# Mutating a helical minibinder against a bacterial anhydrase

The starting design was a 65-residue minibinder that rested its first and third helices against a bacterial anhydrase. All structures and binding effects here are computational estimates that only experiments could confirm.

Target: MLYNLGERHVILRGEHFIAPGAAVIGSVDIGERASIWFNVVIRADNDAVIIGEESNIQDGSVLHVDDGYPIIIGRRVVIGHKVMLHSCTIGDGSLIGMNAVVLSGARIGKGCLIGANTLIPEKMEVPDGSLVLGSPGKVRRMLTDKEQQDILDGADHYVRKAALFREQLKPIV

Starting binder: RSAEERRERAKEMMRQAMEFMKEYSDPEEAEELYEEFLEELDEVGDDDEAMEKLVVKFMIKFSRL

Predicted structure:
């Protein structure tokens, strides 16, 4: 369900998929061919949440913002299942692994992989192309070009999956 | 940490990913992907770089389910 909140309006830039059970509230800007999956909560009641084109927010993830600290998600970003994002930025072509937490003021660069179950502390700066694992997260190494391309291919996979669901998902009864 | 300890951590990490994906996707696909990871992990030996690359490869594969 999409909700305006006073003067905070949801913006849909083009073709998209928003699953049943998702709640999208306030100043949320959703890029072309982006997808928001089941039981996702995006609450942009204090600042904006910007989701770049061909990015996906997978099932059960929660996005919330504090005043002055928007969420900015780049193009072709994969946000895994049950991720918690709070007032952070995520560069183009990055993957946030399932059940990861990215706290306020963290800046994740382009082409990064944040491993499953990783905690990114407040204000942590993650350089472009980084592999980050652990709680608290530590940069392990730089991703190879192939690994970065594989992440982009995963984003493309979700664009196709979103198109499939948009056309074929039908409620029973 | 020894190579054995890092191997067991990689296994536990991927097992947790498999268990999460069983809740969100086809359980058989998640289990098959985890079994594939275990087979490839056995082939890697004590090479830390190869082990980390394998972890990354399968984290990306799980993210597609």
């Amino acid at each position: 369900m999409l909700y305006n909140l006073g003067e905070r309006h949801v913006i849909l830039r083009g073709e998209h998929f928003i699953a049943p059970g998702a709640a999208v509230i306030g100043s949320v800007d959703i890029g072309e061919r982006a997808s928001i999956w089941f039981n996702v909560v995006i609450r942009a009641d204090n600042d904006a949440v910007i989701i770049g084109e061909e990015s996906n927010i997978q099932d059960g993830s929660v996005l919330h913002v504090d005043d002055g600290y928007p969420i900015i998600i780049g193009r072709r970003v994969v946000i895994g299942h049950k991720v918690m994002l709070h007032s952070c930025t995520i560069g183009d072509g990055s993957l946030i692994g399932m059940n990861a937490v990215v706290l306020s003021g963290a800046r994740i660069g382009k082409g990064c992989l944040i491993g499953a179950n990783t905690l990114i502390p407040e204000k942590m700066e993650v350089p472009d192309g980084s592999l980050v694992l652990g709680s608290p997260g530590k940069v392990r190494r730089m991703l190879t070009d192939k690994e970065q391309q594989d992440i982009l291919d995963g984003a493309d996979h979700y664009v196709r999956k979103a198109a499939l669901f948009r056309e074929q998902l039908k409620p029973i009864v | 940490r020894s190579a054995e300890e890092r191997r067991e951590r990689a296994k536990e990490m991927m097992r947790q990913a498999m268990e999460f994906m069983k809740e969100y996707s086809d359980p058989e696909e998640a289990e098959e992907l985890y079994e594939e990871f275990l087979e490839e992990l056995d082939e890697v030996g004590d090479d830390d770089e190869a082990m980390e690359k394998l972890v990354v490869k399968f984290m990306i594969k799980f993210s597609r389910l």

Helix 1 lay across target loops around His81, Met98 and Asn117. Helix 3 covered the target's strand residues Leu95, Leu113, Leu131 and Leu133 and the neighboring helix, from Glu147 to Lys161. Each trial mutated the parent, meaning the best binder so far, and was compared with it.

## Trial 1: Ile60→Thr

The binder's Ile60 sat against target Leu113, Asp150 and Ile151. With threonine there, predicted affinity decreased. Thr60 kept only Asp150, although binder Val56 now reached Leu113. The smaller, polar side chain probably underfilled a largely hydrophobic spot.

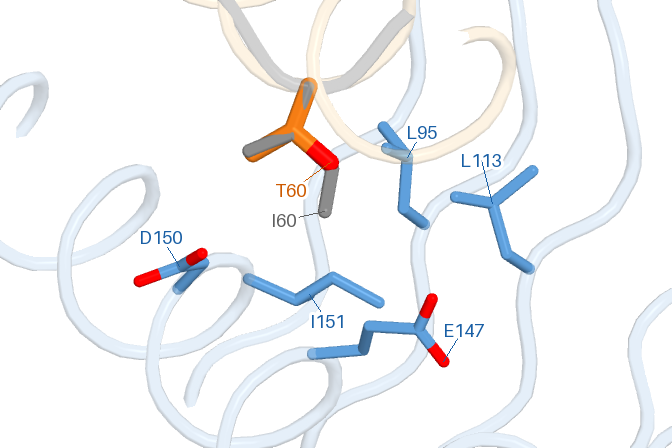
Ile60→Thr near target Leu113, Asp150 and Ile151, with the old side chain gray, the new one orange and target residues blue. Each close-up shows one of several predicted models, with close polar atoms joined by dashes; the text follows the consensus of the predictions, so the two can differ.

## Trial 2: Glu52→Asn + Ile60→Phe + Ser63→Val

Glu52 formed salt bridges with target Arg140 and Arg141, Ile60 lay against Leu113 and Ile151, and Ser63 touched Leu95 while its backbone hydrogen-bonded to Gln58. Predicted affinity fell sharply. No reliable binding pose emerged, so the three mutations could not be disentangled.

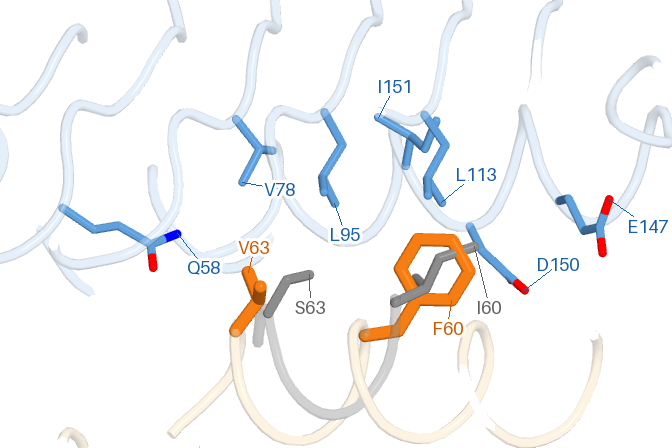
Ile60→Phe and Ser63→Val with target Gln58, Leu95, Leu113 and Ile151.

## Trial 3: Val56→Leu

Val56, on helix 3, nestled against target Leu131 and Glu147. Adding a single carbon caused a large decrease in predicted affinity and left the binder's placement uncertain. There may be too little room here for a longer side chain.

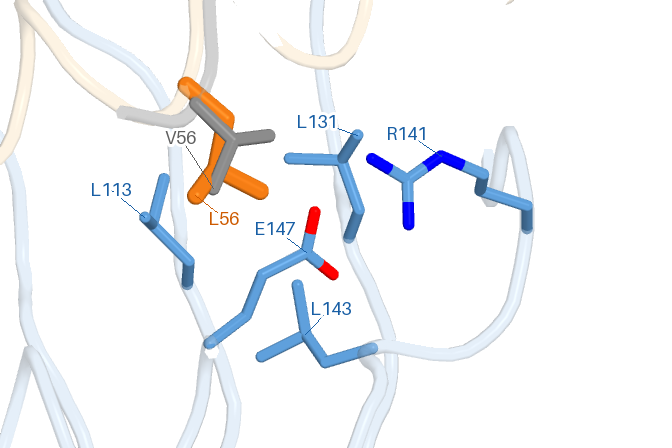
Val56→Leu beside target Leu131 and Glu147.

## Trial 4: Met21→Asn + Val56→Tyr

Met21 contacted target His81 and Met98, and Val56 contacted Leu131 and Glu147. Predicted affinity dropped steeply, again without a trustworthy pose. Crowding at position 56 would fit trial 3, though Asn21 could also have contributed.

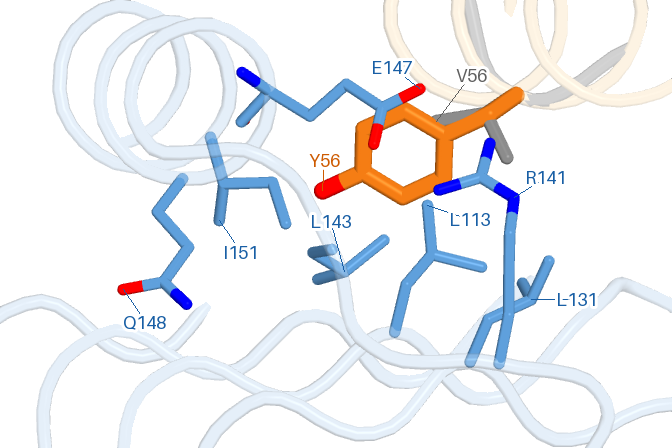
Val56→Tyr laid onto the parent's pose, near target Leu113, Leu131 and Glu147.

## Trial 5: Ile60→Glu + Leu65→Ile

Ile60 lay between target Leu113, Asp150 and Ile151, while the terminal Leu65 hydrogen-bonded through its backbone to Lys161. The pair greatly decreased predicted affinity. Glu60 traded Leu113 for Leu95, and Ile65 lost the Lys161 bond and only grazed Tyr158. A carboxylate among hydrophobic groups and beside Asp150 was plausibly costly, but it was not tested alone.

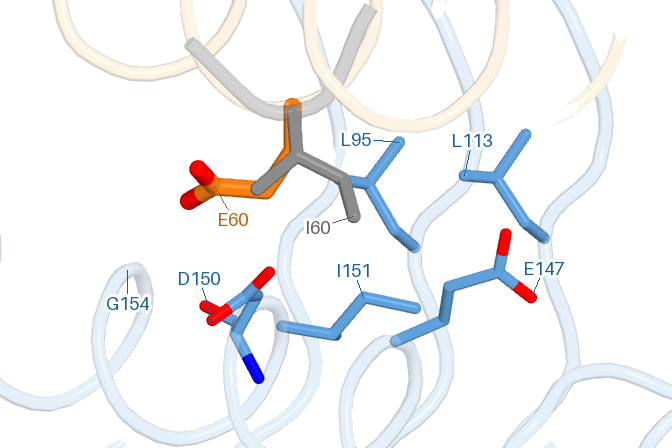
Ile60→Glu among target Leu95, Leu113, Asp150 and Ile151.

## Trial 6: Met13→Tyr

Met13, on helix 1, had no persistent contact with the target. Tyrosine increased predicted affinity, and this variant became the parent. Tyr13 leaned on target Ala116 and hydrogen-bonded to its backbone, so an idle position apparently became an extra anchor.

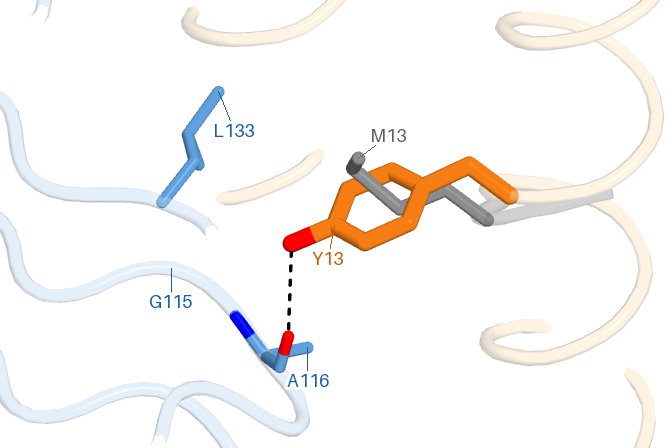
Met13→Tyr near target Gly115, Ala116 and Leu133.

## Trial 7: Gln16→Ile + Phe20→Leu + Glu52→Asn

In the new parent, Gln16 brushed target Asn117, Phe20 covered His81, Lys82, Met98 and Asn99, and Glu52 touched Leu131 and paired with Arg141. Predicted affinity decreased markedly. Ile16 made no lasting contact, Leu20 kept only Met98 and Asn99, and Asn52 met Arg141 with a hydrogen bond instead of a salt bridge. These losses may have added up.

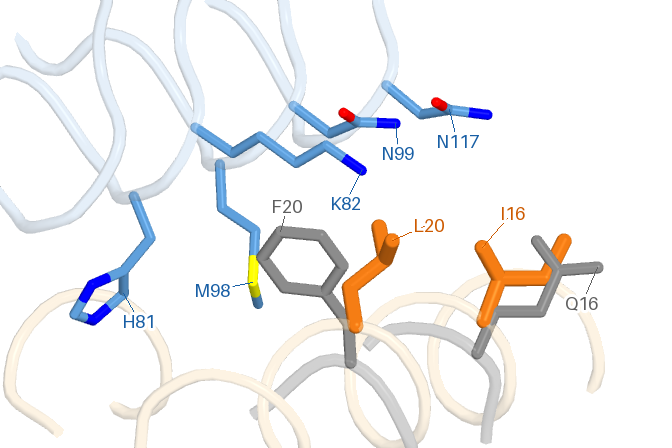
Phe20→Leu and Gln16→Ile with target His81, Lys82, Met98, Asn99 and Asn117.

## Trial 8: Tyr13→Leu + Glu52→Ile + Val56→Met

Tyr13 held target Ala116, Glu52 paired with Arg141, and Val56 sat on Leu131 and Glu147. A large decrease in predicted affinity followed, and the complex could not be modelled with confidence. Removing the tyrosine's hydrogen bond and enlarging position 56 were both likely suspects.

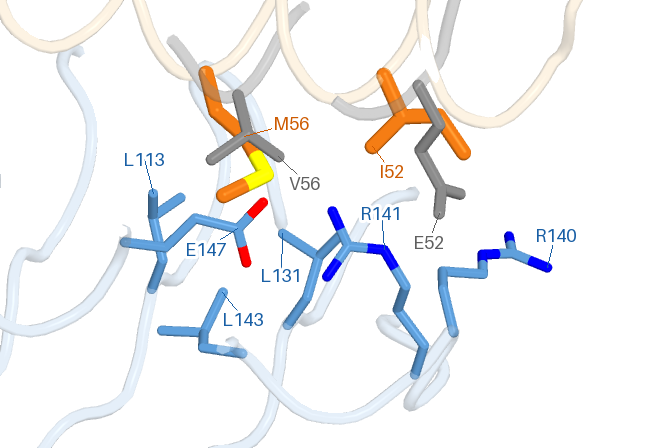
Val56→Met and Glu52→Ile near target Leu131, Arg140, Arg141 and Glu147.

## Trial 9: Ala17→Val + Lys53→Ala

Ala17 only skimmed target Met98, and Lys53 lay loosely by Arg141, Thr144 and Glu147. Predicted affinity increased, and both mutations were carried forward. Val17 made firmer contact with Met98, while Ala53 stayed peripheral. Better filling on helix 1, or removing a positive charge near Arg141, could explain the gain.

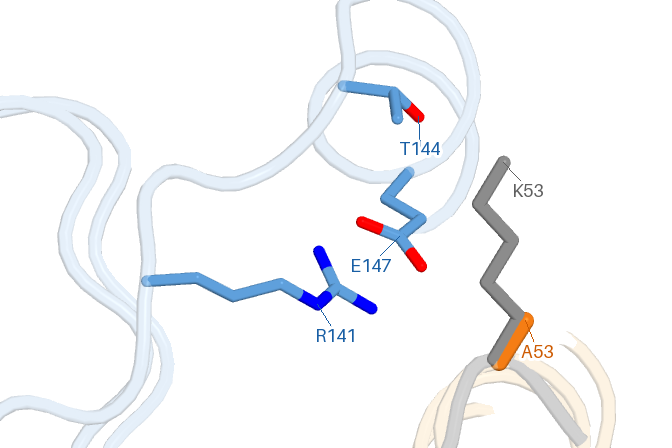
Lys53→Ala near target Arg141, Thr144 and Glu147.

## Trial 10: Ser63→Ala

Ser63 rested on target Leu95, with its backbone bonded to Gln58. Predicted affinity was essentially unchanged, so the parent stayed. Ala63 preserved both interactions, suggesting that the hydroxyl added little.

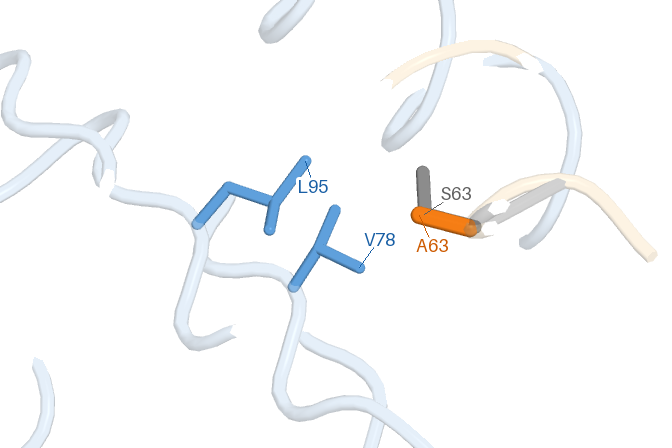
Ser63→Ala beside target Val78 and Leu95.

## Trial 11: Phe20→Met + Glu36→Gly + Met59→Asn

Phe20 covered target His81, Lys82, Met98 and Asn99. Glu36, on helix 2, had no steady partner on the target, and binder Met59 touched Leu113, Gly115 and Leu133. Together the mutations increased predicted affinity, giving a new parent.

Met20 gave up His81 and Lys82 but reached Asn117. Asn59 kept Leu113 and hydrogen-bonded to the Ala116 backbone, while Gly36 made no lasting contact. Binder Val17 also shifted from Met98 to Ala116, and binder Tyr24 picked up Met98. A closer fit to these loops seems likely, though no single mutation could be credited.

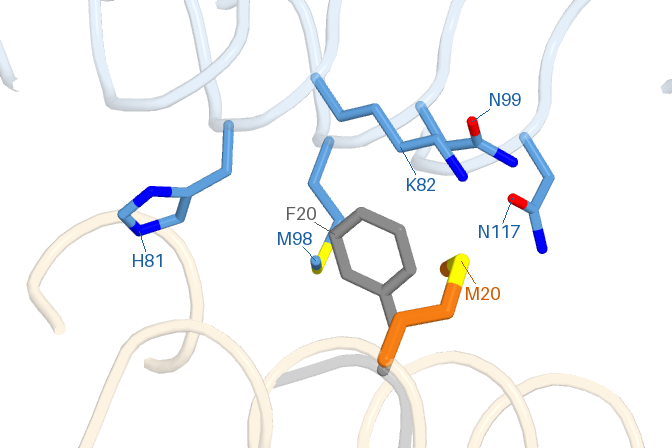
Phe20→Met among target His81, Lys82, Met98, Asn99 and Asn117.

## Trial 12: Glu52→Ile + Ser63→Ala

Glu52 touched target Leu131 and formed salt bridges with Arg140 and Arg141, while Ser63 contacted Leu95 and Gln58. Predicted affinity held about level, and neither mutation was kept. Ala63 behaved as before, but Ile52 made only glancing contacts. The salt bridges were evidently dispensable here, perhaps because water competes for exposed charges.

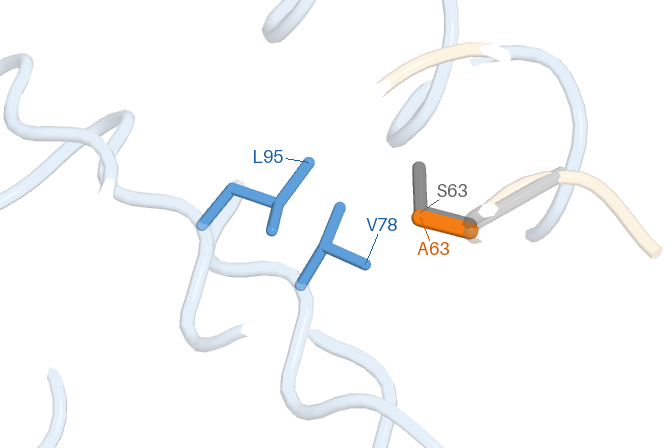
Ser63→Ala with target Val78 and Leu95.

## Trial 13: Tyr24→Asp + Ser63→Ala + Arg64→Gln

Tyr24 lay on target Asp59, His81 and Met98, and Ser63 on Leu95. Arg64 ran along Gly154 and His157 and hydrogen-bonded to the Asp150 backbone. This combination decreased predicted affinity. Asp24 gained a salt bridge to Lys82 but lost Asp59 and Met98, and Gln64 lost the Asp150 bond. Since Ala63 was neutral alone, the cost probably came from position 24, 64 or both.

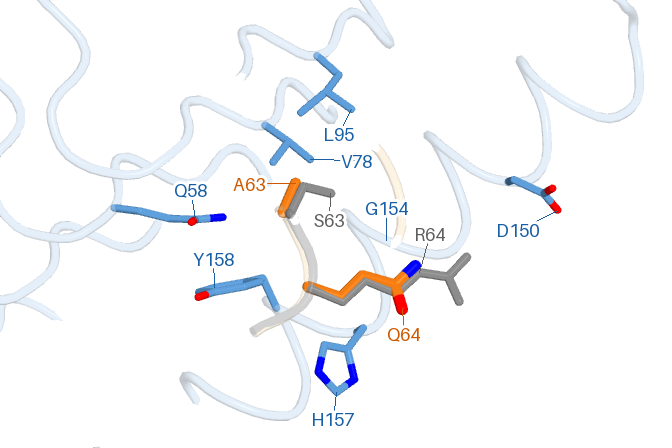
Arg64→Gln and Ser63→Ala near target Leu95, Asp150, Gly154 and His157.

## Trial 14: Ile60→Phe

Ile60 still occupied its site by target Leu113, Asp150 and Ile151. Phenylalanine lowered predicted affinity. The ring kept those partners and added Leu95 and Glu147, while Leu113 exchanged binder Asn59 for Val56 as a neighbor. More contact did not help, which, together with trial 1, suggests that shape mattered here.

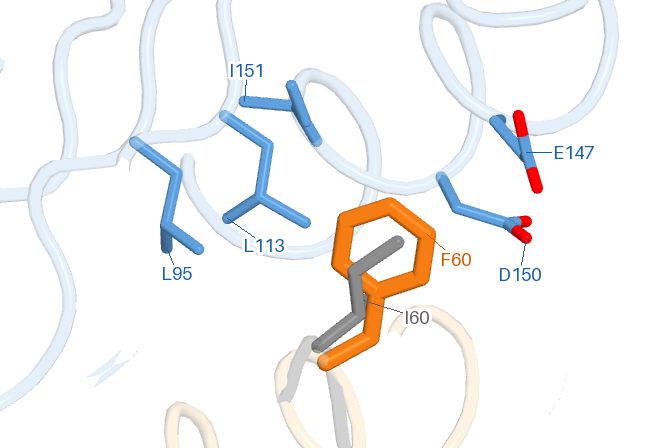
Ile60→Phe among target Leu95, Leu113, Glu147, Asp150 and Ile151.

## Trial 15: Tyr24→Asn + Ser63→Trp

Tyr24 spanned target Asp59, His81 and Met98, and Ser63 met Leu95 and Gln58. Predicted affinity decreased substantially. Asn24 retained only His81. Trp63 spread over Val78, Leu95, Gly154 and Tyr158 but lost the Gln58 bond, and binder Arg64 lost its Gly154 contact and its backbone bond to His157. The bulky ring may have displaced the helix end, compounding the loss of tyrosine.

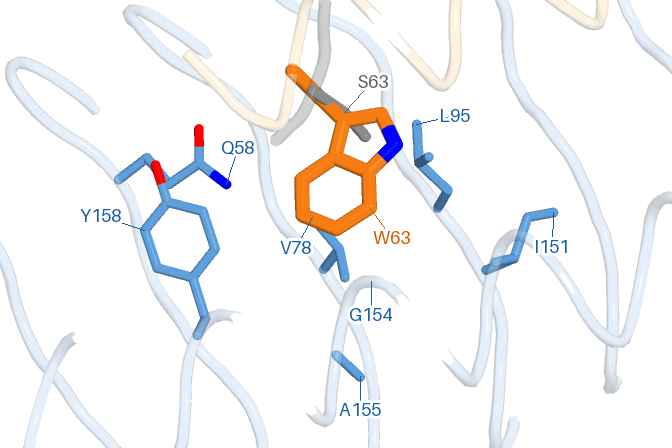
Ser63→Trp with target Gln58, Val78, Leu95, Gly154 and Tyr158.

## Trial 16: Lys22→Leu + Ser63→Ala

Lys22, on helix 1, had no stable target contact, while Ser63 touched Leu95 and Gln58. Predicted affinity barely moved, and the parent was retained. Leu22 found no partner either, and Ala63 again reproduced the serine's contacts.

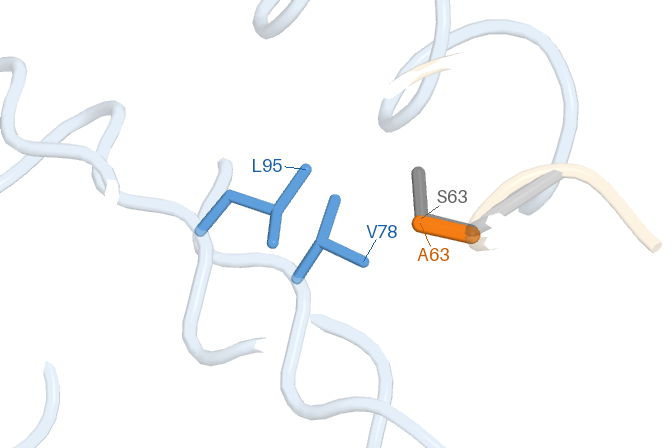
Ser63→Ala next to target Val78 and Leu95.

## The final design and what the target favors

The best design came from trial 11 and carried Met13→Tyr + Ala17→Val + Phe20→Met + Glu36→Gly + Lys53→Ala + Met59→Asn. Its predicted affinity was far above that of the start, and its interface was modelled with confidence.

Final binder: RSAEERRERAKEYMRQVMEMMKEYSDPEEAEELYEGFLEELDEVGDDDEAMEALVVKFNIKFSRL

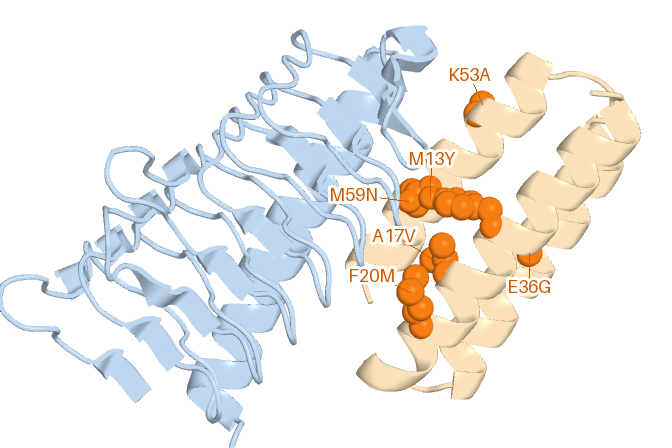
The final complex, with the target pale blue, the binder pale orange and side chains that differ from the start as orange spheres.

On helix 1, the predictions favored Tyr13 bonding to the target's Ala116 backbone, the only gain traced to a single mutation. The best design also placed Val17, Met20, Met21 and Tyr24 over the target loops around His81, Met98 and Ala116. Both variants with a short polar residue at position 24 fared worse, though each had other mutations.

On helix 3, the predictions favored compact, branched hydrophobic residues: Val56 against target Leu131, and Ile60 against Leu113 and Ile151. Position 63 accepted serine or alanine. Asn59 and Arg64 supplied hydrogen bonds to the target backbone, while Glu52's salt bridges appeared optional. The predictions argued against enlarging position 56, making position 60 polar or aromatic, and, less conclusively, adding bulk at position 63.